Antibody variants against a human FAD-binding domain

The target is the FR-type FAD-binding domain of human NADH-cytochrome b5 reductase-like protein. The site spans strands, adjoining loops and one side of a helix.

Target sequence: ETFVAFCIIAMDRLTKDTYRVRFALPGNSQLGLRPGQHLILRGIVDDLEIQRAYTPISPANAEGYFEVLIKCYQMGLMSRYVESWRVGDTAFWRGPFGDFFYK

Starting antibody Fv: VH: EVQLVESGGGLVQPGGSLRLSCAASGFTISSYEFNWVRQAPGKGLEWVGQIFSTSFRETTHYAESVKGRFTISRDDSKNSLYLQMNSLKTEDTAVYYCARYGNTEDENRLYWGQGTTVTVSS VL: DIVMTQTPLSLSVTPGQPASISCKSSQSLVDYFGEILLNWVLQKPGQSPQRLIYENKNLDSGVPDRFSGSGSGTDFTLKISRVEAEDVGVYYCMQDQLTDTFGQGTKLEIK

In silico complex, binder last:
Amino acid sequence: ETFVAFCIIAMDRLTKDTYRVRFALPGNSQLGLRPGQHLILRGIVDDLEIQRAYTPISPANAEGYFEVLIKCYQMGLMSRYVESWRVGDTAFWRGPFGDFFYK
Amino acid sequence: EVQLVESGGGLVQPGGSLRLSCAASGFTISSYEFNWVRQAPGKGLEWVGQIFSTSFRETTHYAESVKGRFTISRDDSKNSLYLQMNSLKTEDTAVYYCARYGNTEDENRLYWGQGTTVTVSS
Amino acid sequence: DIVMTQTPLSLSVTPGQPASISCKSSQSLVDYFGEILLNWVLQKPGQSPQRLIYENKNLDSGVPDRFSGSGSGTDFTLKISRVEAEDVGVYYCMQDQLTDTFGQGTKLEIK
């Protein structure tokens, strides 16, 4: 499966080590995950590729967005990548996605 | 051995300024969060503020009682943390501690310095 | 800001007897992952503070197992099953979700 870029539209720190991050979906499309499914985040830190699975906390039928919780560790590579994010940045995720994203 | 040593305390008049330092030894500070905590004479502990690691953009947070007057900073090249205190009030009189919080399950220890005394009086 | 309220503020205990300290937070200290972000800190006379318990139930390194933490949500308890002379000092609960706040402290004395 291929990675798809999504724009960060909100990012909130909930605790010292946890962020809630909202990503835009095209139009009013829905992510459409089934229970037990997850998305894979791709990060690149110091030219190293890392991938981590996250299950969105947003409803599967939420229109136009999805949200994930990300727990960050100060020594973790994915954490360094996530801490670099700003609203307006994009991040690459891979599915499973609904067919809405193949275009 | 992990050590934190606070310095820069002293006597200062209300409205004055003072800069505290916290020198770290036995480890490098670059990946750690630090907190300043103070204790007024005969009183309990009061959190003052925090600074996150450089990879966490050195984000700072402050207690409401000091917000706008105190600034926490770090200099990783000198292995040191700082507390800049402006517009000091008599209620800022306290022993000031710097503390390193753990950053992994295996390194989940909280280290404190010995403290440095700040006295704000006429 | 989260307000932390301890009771009692002072406690006198006969050596070998149990002690119990209550801490109440103004909002839940349970995070989205189920962890309870509540710590217990001891300041012995003339010393810097040191942590006893983190995440409500986990003893810090070197802390005797006569100390235990319990509770959930907004109500927490530190228990000492048998108080010893070395346990004298002031005990604080502390939340560390995003910012930190301490309770008022509970002074433990031997009678």
């Amino acid at each position: 499966e291929t990675f798809v870029a999504f724009c960060i539209i909100a990012m909130d720190r909930l605790t010292k080590d946890t962020y809630r991050v909202r990503f835009a979906l095209p139009g009013n499309s829905q992510l459409g995950l089934r229970p037990g499914q997850h998305l894979i985040l791709r990060g690149i830190v110091d030219d190293l590729e890392i991938q981590r699975a996250y299950t969105p906390i947003s409803p599967a039928n939420a229109e136009g967005y999805f949200e994930v919780l990300i727990k960050c560790y100060q020594m973790g590579l994915m954490s360094r990548y996530v801490e670099s994010w700003r609203v307006g940045d994009t991040a690459f995720w891979r599915g499973p996605f609904g067919d809405f994203f193949y275009k | 051995e992990v050590q934190l040593v606070e310095s820069g305390g002293g006597l200062v008049q209300p409205g004055g300024s003072l800069r505290l330092s916290c020198a770290a030894s036995g480890f490098t500070i670059s990946s750690y969060e630090f907190n300043w905590v103070r204790q007024a004479p005969g009183k309990g502990l009061e959190w003052v503020g925090q600074i996150f690691s450089t990879s966490f953009r050195e984000t700072t947070h402050y207690a409401e009682s000091v917000k706008g007057r105190f600034t926490i900073s770090r200099d990783d090249s000198k292995n040191s943390l700082y507390l800049q205190m402006n517009s000091l009030k008599t209620e800022d009189t306290a022993v000031y501690y710097c503390a390193r919080y753990g950053n992994t399950e295996d390194e989940n220890r909280l280290y404190w310095g010995q403290g440095t005394t700040v006295t704000v009086s006429s | 800001d989260i307000v932390m309220t301890q009771t009692p503020l002072s406690l006198s205990v006969t050596p070998g007897q149990p002690a119990s300290i209550s801490c109440k937070s103004s909002q839940s200290l349970v995070d989205y992952f189920g962890e309870i972000l509540l710590n217990w800190v001891l300041q012995k006379p003339g010393q810097s503070p040191q942590r006893l318990i983190y995440e409500n139930k986990n003893l810090d390194s070197g802390v005797p197992d006569r100390f235990s933490g319990s509770g959930s949500g907004t109500d927490f308890t530190l228990k000492i099953s048998r108080v010893e002379a070395e346990d004298v000092g002031v005990y604080y609960c502390m939340q560390d979700q995003l910012t930190d706040t301490f309770g008022q402290g509970t002074k433990l004395e031997i009678k």

Antibody residues carry H: for the heavy chain or L: for the light chain, and target residues have no prefix. Numbering is sequential along each chain. All structures here are computed, so read every binding effect as a prediction, not a measurement. Each mutant is built on and compared with the current lead, initially the starting design.

How does the H:R57G substitution alter the interaction with the target? The predicted interaction is diminished. In CDR-H2, H:R57 hydrogen-bonds to the W85 backbone and lies against R86 despite their shared positive charge. With glycine, the antibody cannot be placed reliably, suggesting that the starting design leans on these contacts.

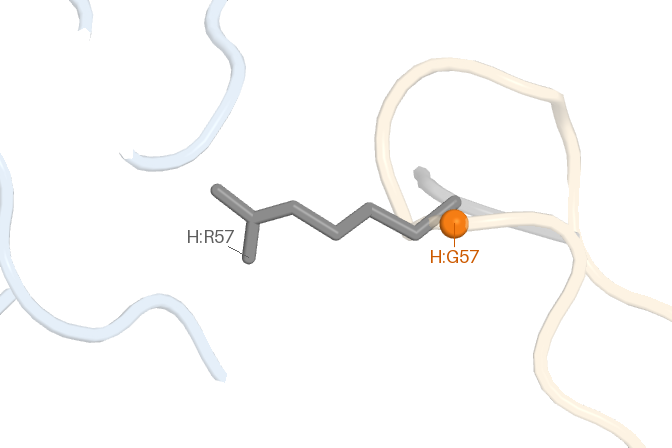
H:R57G, with the old binder overlaid on the new pose, old side chain gray and new orange; target residues, blue in close-ups, are too distant to draw. In every panel, a dashed line is a polar contact in that particular model; a bond that most other predictions lack is treated as absent in the text.

Does H:R57D weaken or strengthen binding? It is predicted to weaken it. Aspartate might seem a better neighbor for R86, but no dependable pose emerges. Opposite charge apparently cannot replace the arginine's reach and hydrogen bond in this design.

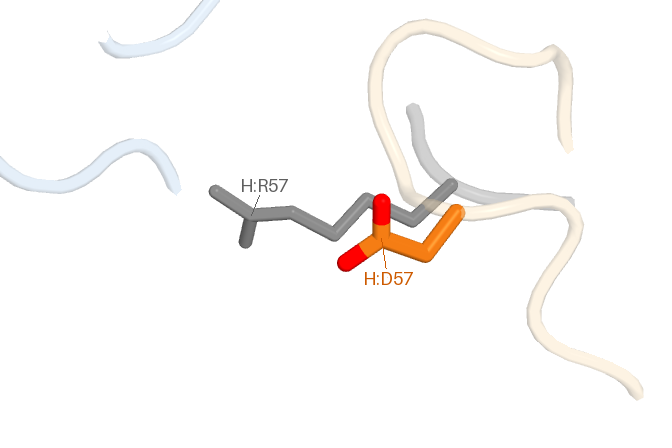
H:R57D, with the old binder overlaid on the new pose and no target residue near enough to draw.

Can I order H:S31G without worrying about losing binding? Yes, binding is expected to hold steady. H:S31 in CDR-H1 only grazes Q74 and M75, and glycine still brushes Q74, so there is probably little to lose. Neighboring contacts shift, but the current lead stays.

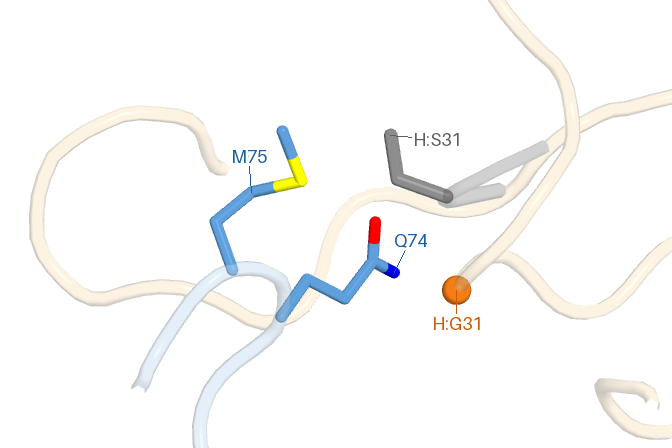
H:S31G beside target Q74 and M75.

What does H:N35K/H:S53H/L:D96W do to the interaction? It diminishes the modeled interaction. Originally, H:N35 and L:D96 sit at the edge of K16, and H:S53 skims Q74. The mutant has no trustworthy pose. Crowding or extra positive charge near K16 could be responsible, but no single substitution can be blamed.

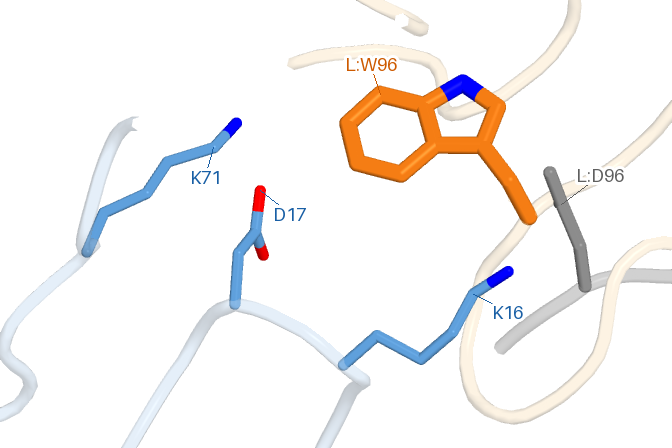
L:D96W with target K16, D17 and K71.

Is binding weaker or stronger with L:L98H? Weaker, by prediction. L:L98 in CDR-L3 rests against R13 and T15, and with histidine the antibody's placement becomes uncertain. A flat, polar ring may fit the carbon portions of those side chains less well than leucine.

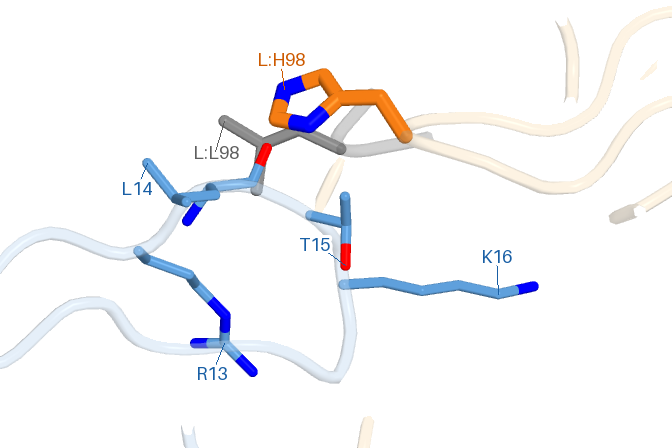
L:L98H with target R13, L14, T15 and K16.

Can I order H:F56A and expect to keep binding? Yes, predicted binding improves greatly. The CDR-H2 phenylalanine presses against C72, Q74 and E83, whereas alanine only skims R13, Y19 and E83. Meanwhile, H:S55 gains a hydrogen bond to E83, and H:N103 gains contact with Y73 and a backbone hydrogen bond to Q74. The bulky ring probably keeps neighboring residues from settling onto the target. This mutant becomes the current lead.

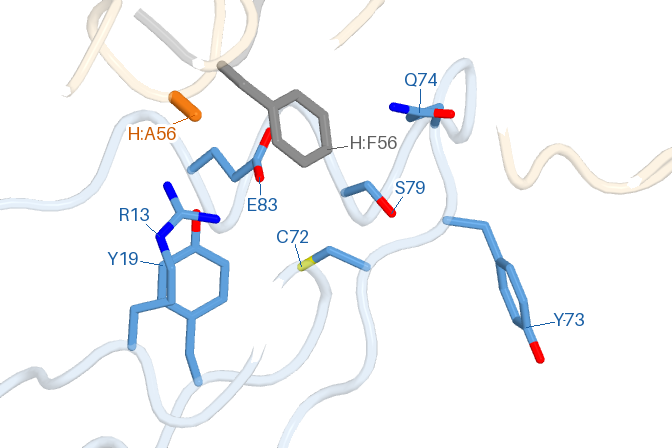
H:F56A with target residues including R13, Y19, C72, Q74 and E83.

How does H:F52G change the interaction? The computed interaction is diminished. This CDR-H2 ring lies against R13 and K16, while glycine makes no lasting contact. H:E33 picks up a salt bridge to R13, but H:N103 loses its Y73 contact and a backbone bond to Q74. This ring seems to supply a useful surface for two long, basic side chains.

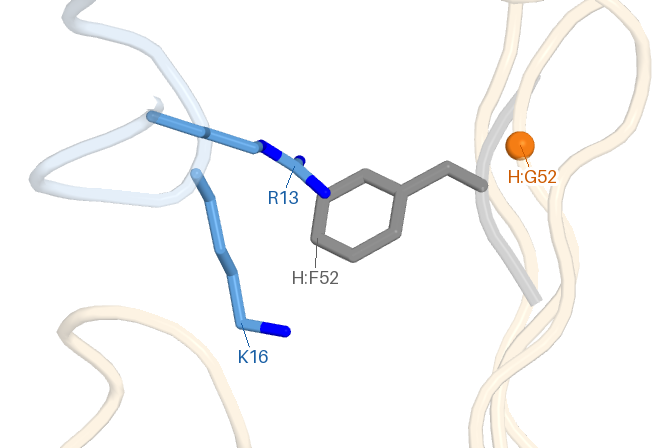
H:F52G beside target R13 and K16.

Does H:S31M/H:T104Q/L:D100W weaken or strengthen binding? It weakens predicted binding. H:M31 keeps the M75 contact that serine makes in the current lead and adds a backbone bond to Q74, but H:Q104 gives up threonine's contact with Q74. L:W100 cannot make aspartate's salt bridge to K16, and the bridge from H:E33 also disappears. Depriving K16 of both partners is a plausible cause, though the substitutions are not separated.

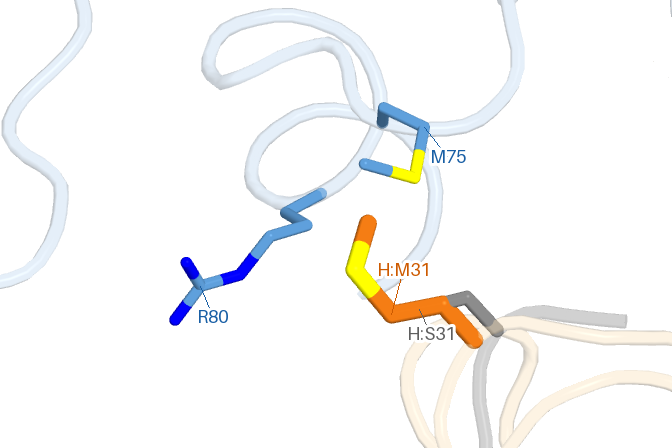
H:S31M with target M75 and R80.

Can I order H:S31D without losing binding? Yes, binding is predicted to improve. Serine and aspartate both rest against M75, so the contacts do not explain the gain. A negative charge may suit a site rich in lysine and arginine. H:S31D joins the current lead.

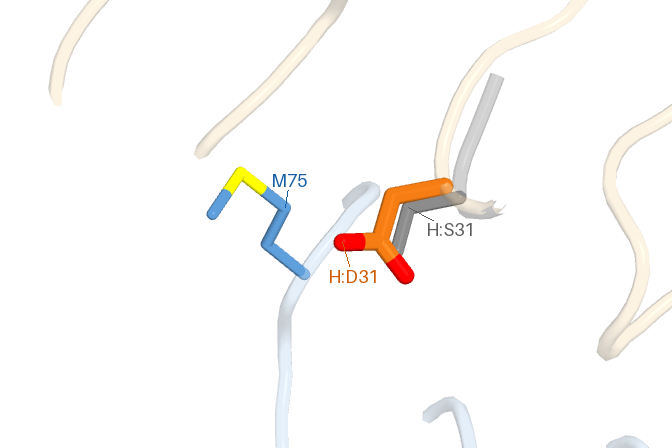
H:S31D beside target M75.

How does L:F33D affect the interaction? The modeled interaction is diminished. The CDR-L1 phenylalanine covers T18, L69 and K71. Aspartate keeps the K71 contact, adding a salt bridge there and a hydrogen bond to Y73, but leaves T18 and L69. H:Y101 also loses contacts with K16 and Q74. The new polar bonds apparently do not repay the lost nonpolar packing.

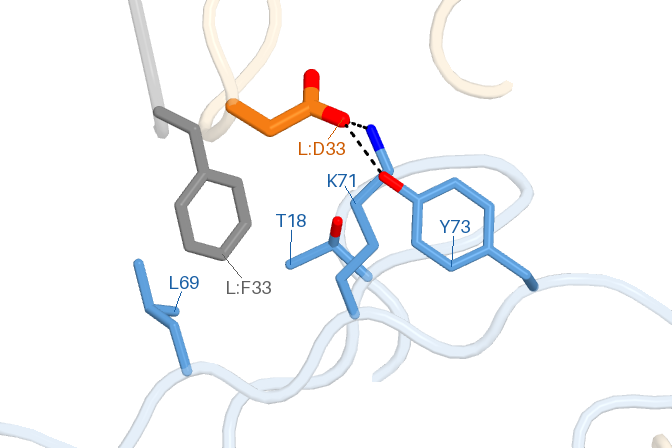
L:F33D with target T18, L69, K71 and Y73.

Does H:E33L/H:S55D/L:L37Y weaken or strengthen binding? Neither; predicted binding is about steady. In CDR-H1, H:L33 still touches K16 but lacks glutamate's salt bridge, and H:Q50 now hydrogen-bonds to that lysine. In CDR-H2, H:D55 trades serine's hydrogen bond to E83 for a salt bridge to R80. In CDR-L1, L:Y37 meets T15 more fully than leucine does. Gains and losses may cancel, and the current lead is unchanged.

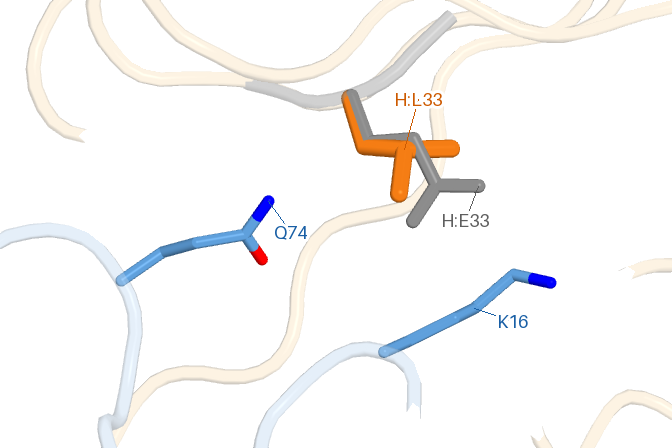
H:E33L with target K16 and Q74.

Can I order H:N103I without risking binding? No, binding is expected to drop. H:N103 in CDR-H3 hydrogen-bonds to D17, touches Y73 and holds Q74 through backbone hydrogen bonds. Here isoleucine lies against D17 and Q74 without those bonds, and H:Y101 also loses its backbone bond to Q74. The cost may come from how the loop sits in this background.

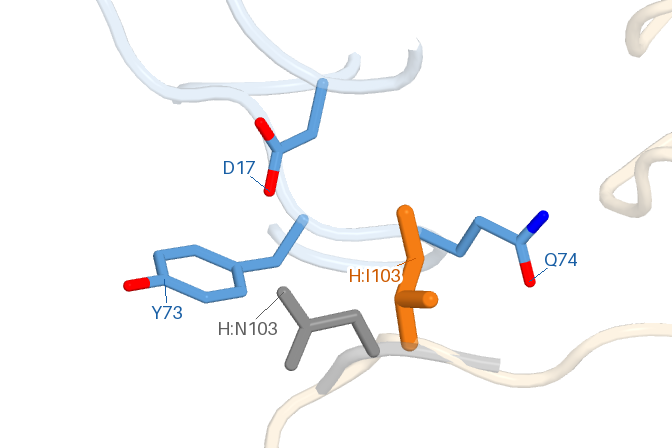
H:N103I with target D17, Y73 and Q74.

How does H:S55D/H:N103I/L:L37Y alter the interaction? It is predicted to diminish it. H:D55 leaves E83 to pair with R80, and L:Y37 hydrogen-bonds to T15, D17 and K71, where leucine only brushes T15. However, H:I103 touches Q74 and M75 without asparagine's hydrogen bonds, and H:E33 loses its hold on K16. These losses may outweigh the additions, though each substitution's share is unknown.

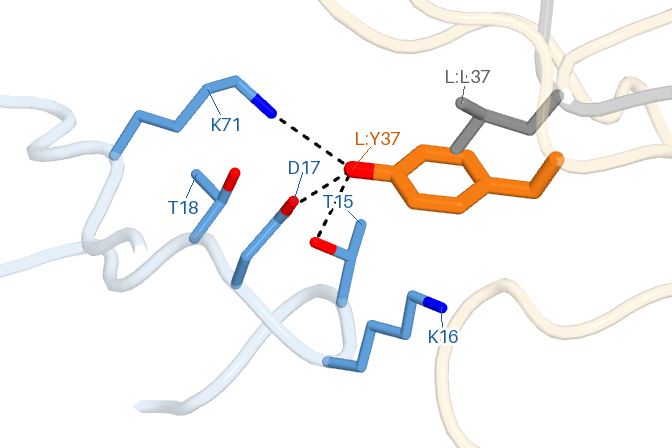
L:L37Y with target T15, K16, D17, T18 and K71.

Is binding weaker or stronger with H:F52N/H:G102E/L:D100M? Weaker, in the model. H:N52 offers a hydrogen bond to R13 in place of the ring's packing against R13 and K16. H:E102 in CDR-H3, like glycine, scarcely reaches Q74. The K16 salt bridges from L:D100 and H:E33 both vanish. The combined loss of support around K16 is a likely explanation.

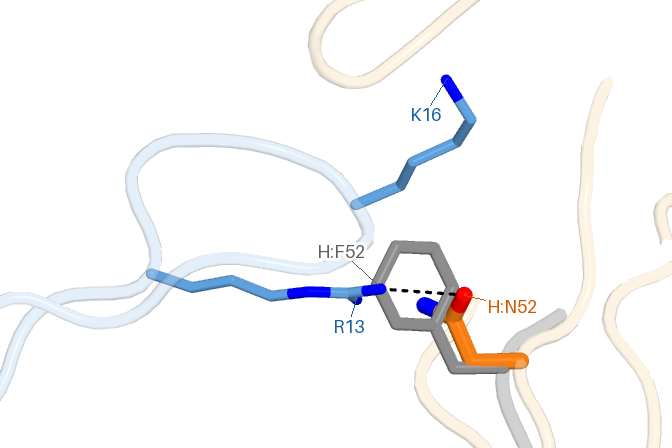
H:F52N beside target R13 and K16.

Can I order H:S55D/H:G102E/H:N103I without worrying about binding? Yes, binding is expected to improve, and this mutant becomes the current lead. H:D55 exchanges the E83 hydrogen bond for packing and a salt bridge with R80, while H:E102 only grazes Q74. H:I103 loses asparagine's D17 bond and Y73 contact, but touches K16 and this time preserves the backbone bonds to Q74. The earlier isoleucine mutants lack H:E102, so glutamate may help position the loop, although no mutant tests it alone.

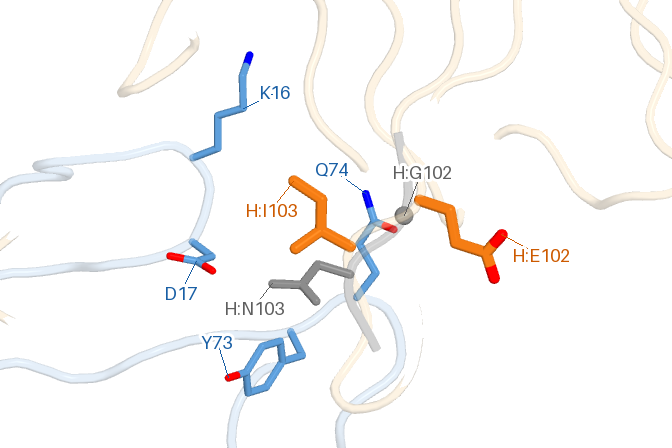
H:N103I and H:G102E with target K16, D17, Y73 and Q74.

How does H:E33L alone alter the interaction? The predicted interaction is slightly enhanced. Leucine keeps glutamate's contact with K16 but drops the salt bridge, and H:Q50 gains a hydrogen bond to the lysine. With L:D100 still supplying a countercharge, a nonpolar neighbor may suit the lysine's carbon chain. The substitution is carried forward.

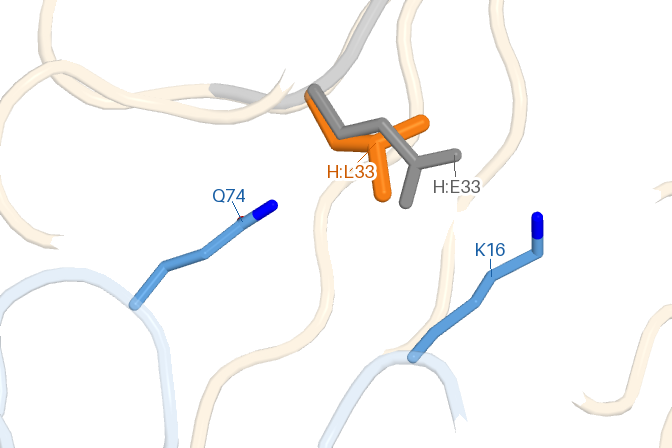
H:E33L beside target K16 and Q74.

Does H:D31Y weaken or strengthen binding? Neither; computed binding stays about level. Tyrosine rests on M75 as aspartate does, while contacts elsewhere lapse, including that between H:Y32 and M75. The larger side chain seems tolerated without adding anything, and the current lead keeps aspartate.

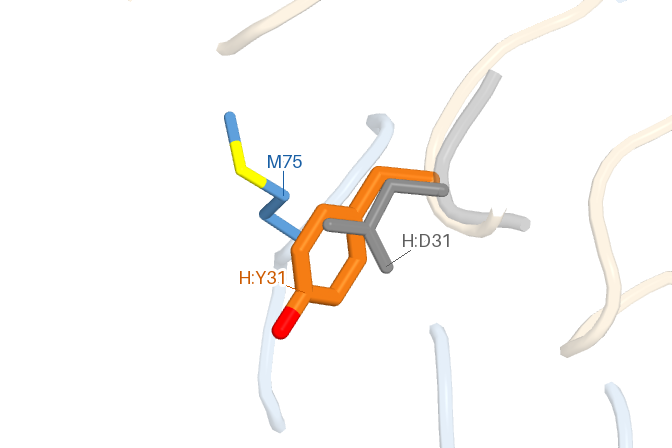
H:D31Y beside target M75.

Can I order H:R57G on this lead without losing binding? Yes, binding is predicted to hold. Arginine's hydrogen bond to the S84 backbone and its contacts with S84 and R86 disappear, but so does the like charge beside R86. H:A56 gains a backbone bond to R13. Unlike the starting design, this interface seems secure enough to do without the arginine. The current lead stays.

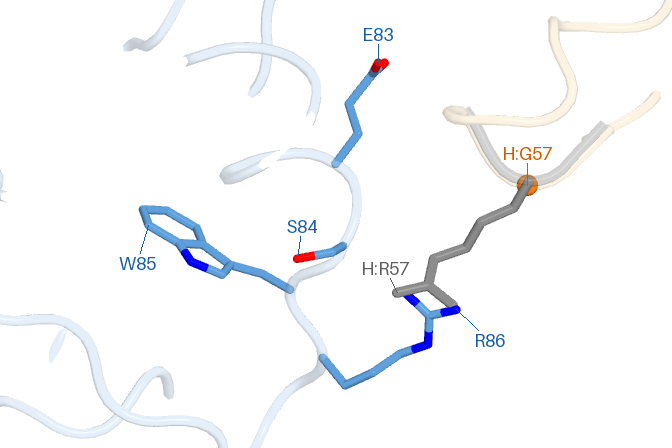
H:R57G with target E83, S84, W85 and R86.

How does H:I103N alter the interaction? It leaves the modeled interaction essentially unaltered. Asparagine replaces isoleucine's packing against K16 and D17 with a hydrogen bond to D17 and contact with Y73. Both keep the backbone bonds to Q74, which seem to matter more than the side chain. The earlier triple mutant's gain therefore probably owes more to H:D55, H:E102 or both. The current lead retains isoleucine.

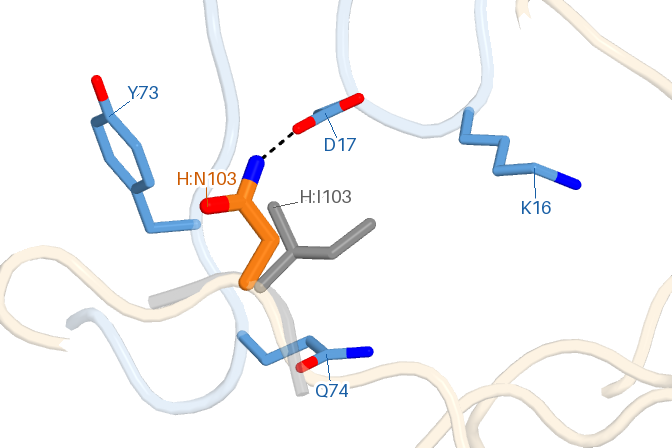
H:I103N with target K16, D17, Y73 and Q74.

The best design overall is H:S31D/H:E33L/H:S55D/H:F56A/H:G102E/H:N103I, with the light chain unchanged. Its predicted binding is far better than that of the starting design, and its interface is modeled with confidence.

Final sequence: VH: EVQLVESGGGLVQPGGSLRLSCAASGFTISDYLFNWVRQAPGKGLEWVGQIFSTDARETTHYAESVKGRFTISRDDSKNSLYLQMNSLKTEDTAVYYCARYEITEDENRLYWGQGTTVTVSS VL: DIVMTQTPLSLSVTPGQPASISCKSSQSLVDYFGEILLNWVLQKPGQSPQRLIYENKNLDSGVPDRFSGSGSGTDFTLKISRVEAEDVGVYYCMQDQLTDTFGQGTKLEIK

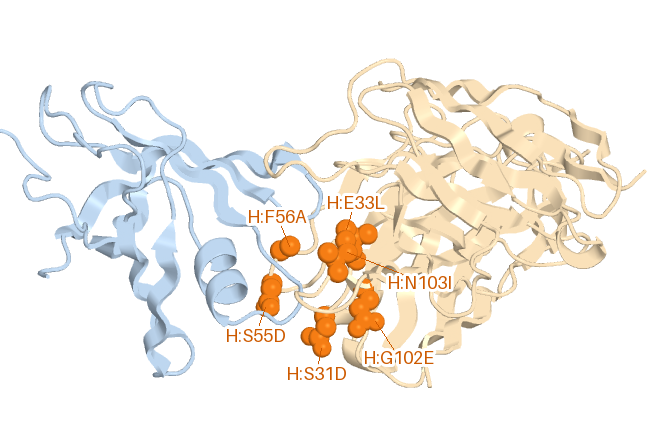
The final complex, with the target pale blue, the binder pale orange and side chains that differ from the start as orange spheres.

The predictions favor a binder that surrounds K16 with both nonpolar and polar partners. Aromatic H:F52 and H:Y101 and aliphatic H:L33 lie against it, acidic L:D100 balances its charge, and H:Q50 and the CDR-L3 backbone supply hydrogen bonds. Nearby, they favor leucine at L:98 against R13 and T15, and an aromatic ring at L:33 over T18, L69 and K71.

Across the rest of the site, the predictions favor a small residue at H:56, the source of the largest gain, and a CDR-H3 whose backbone bonds to Q74. Acidic residues at H:55, facing R80, and H:102 are favored as part of a combination. In the final background, H:31 accepts aspartate or tyrosine, H:57 arginine or glycine, and H:103 isoleucine or asparagine. The models argue against a bulky ring at H:56, removing the rings at H:52 or L:33, and combinations that strip K16 of its acidic partners, even when new polar bonds appear elsewhere.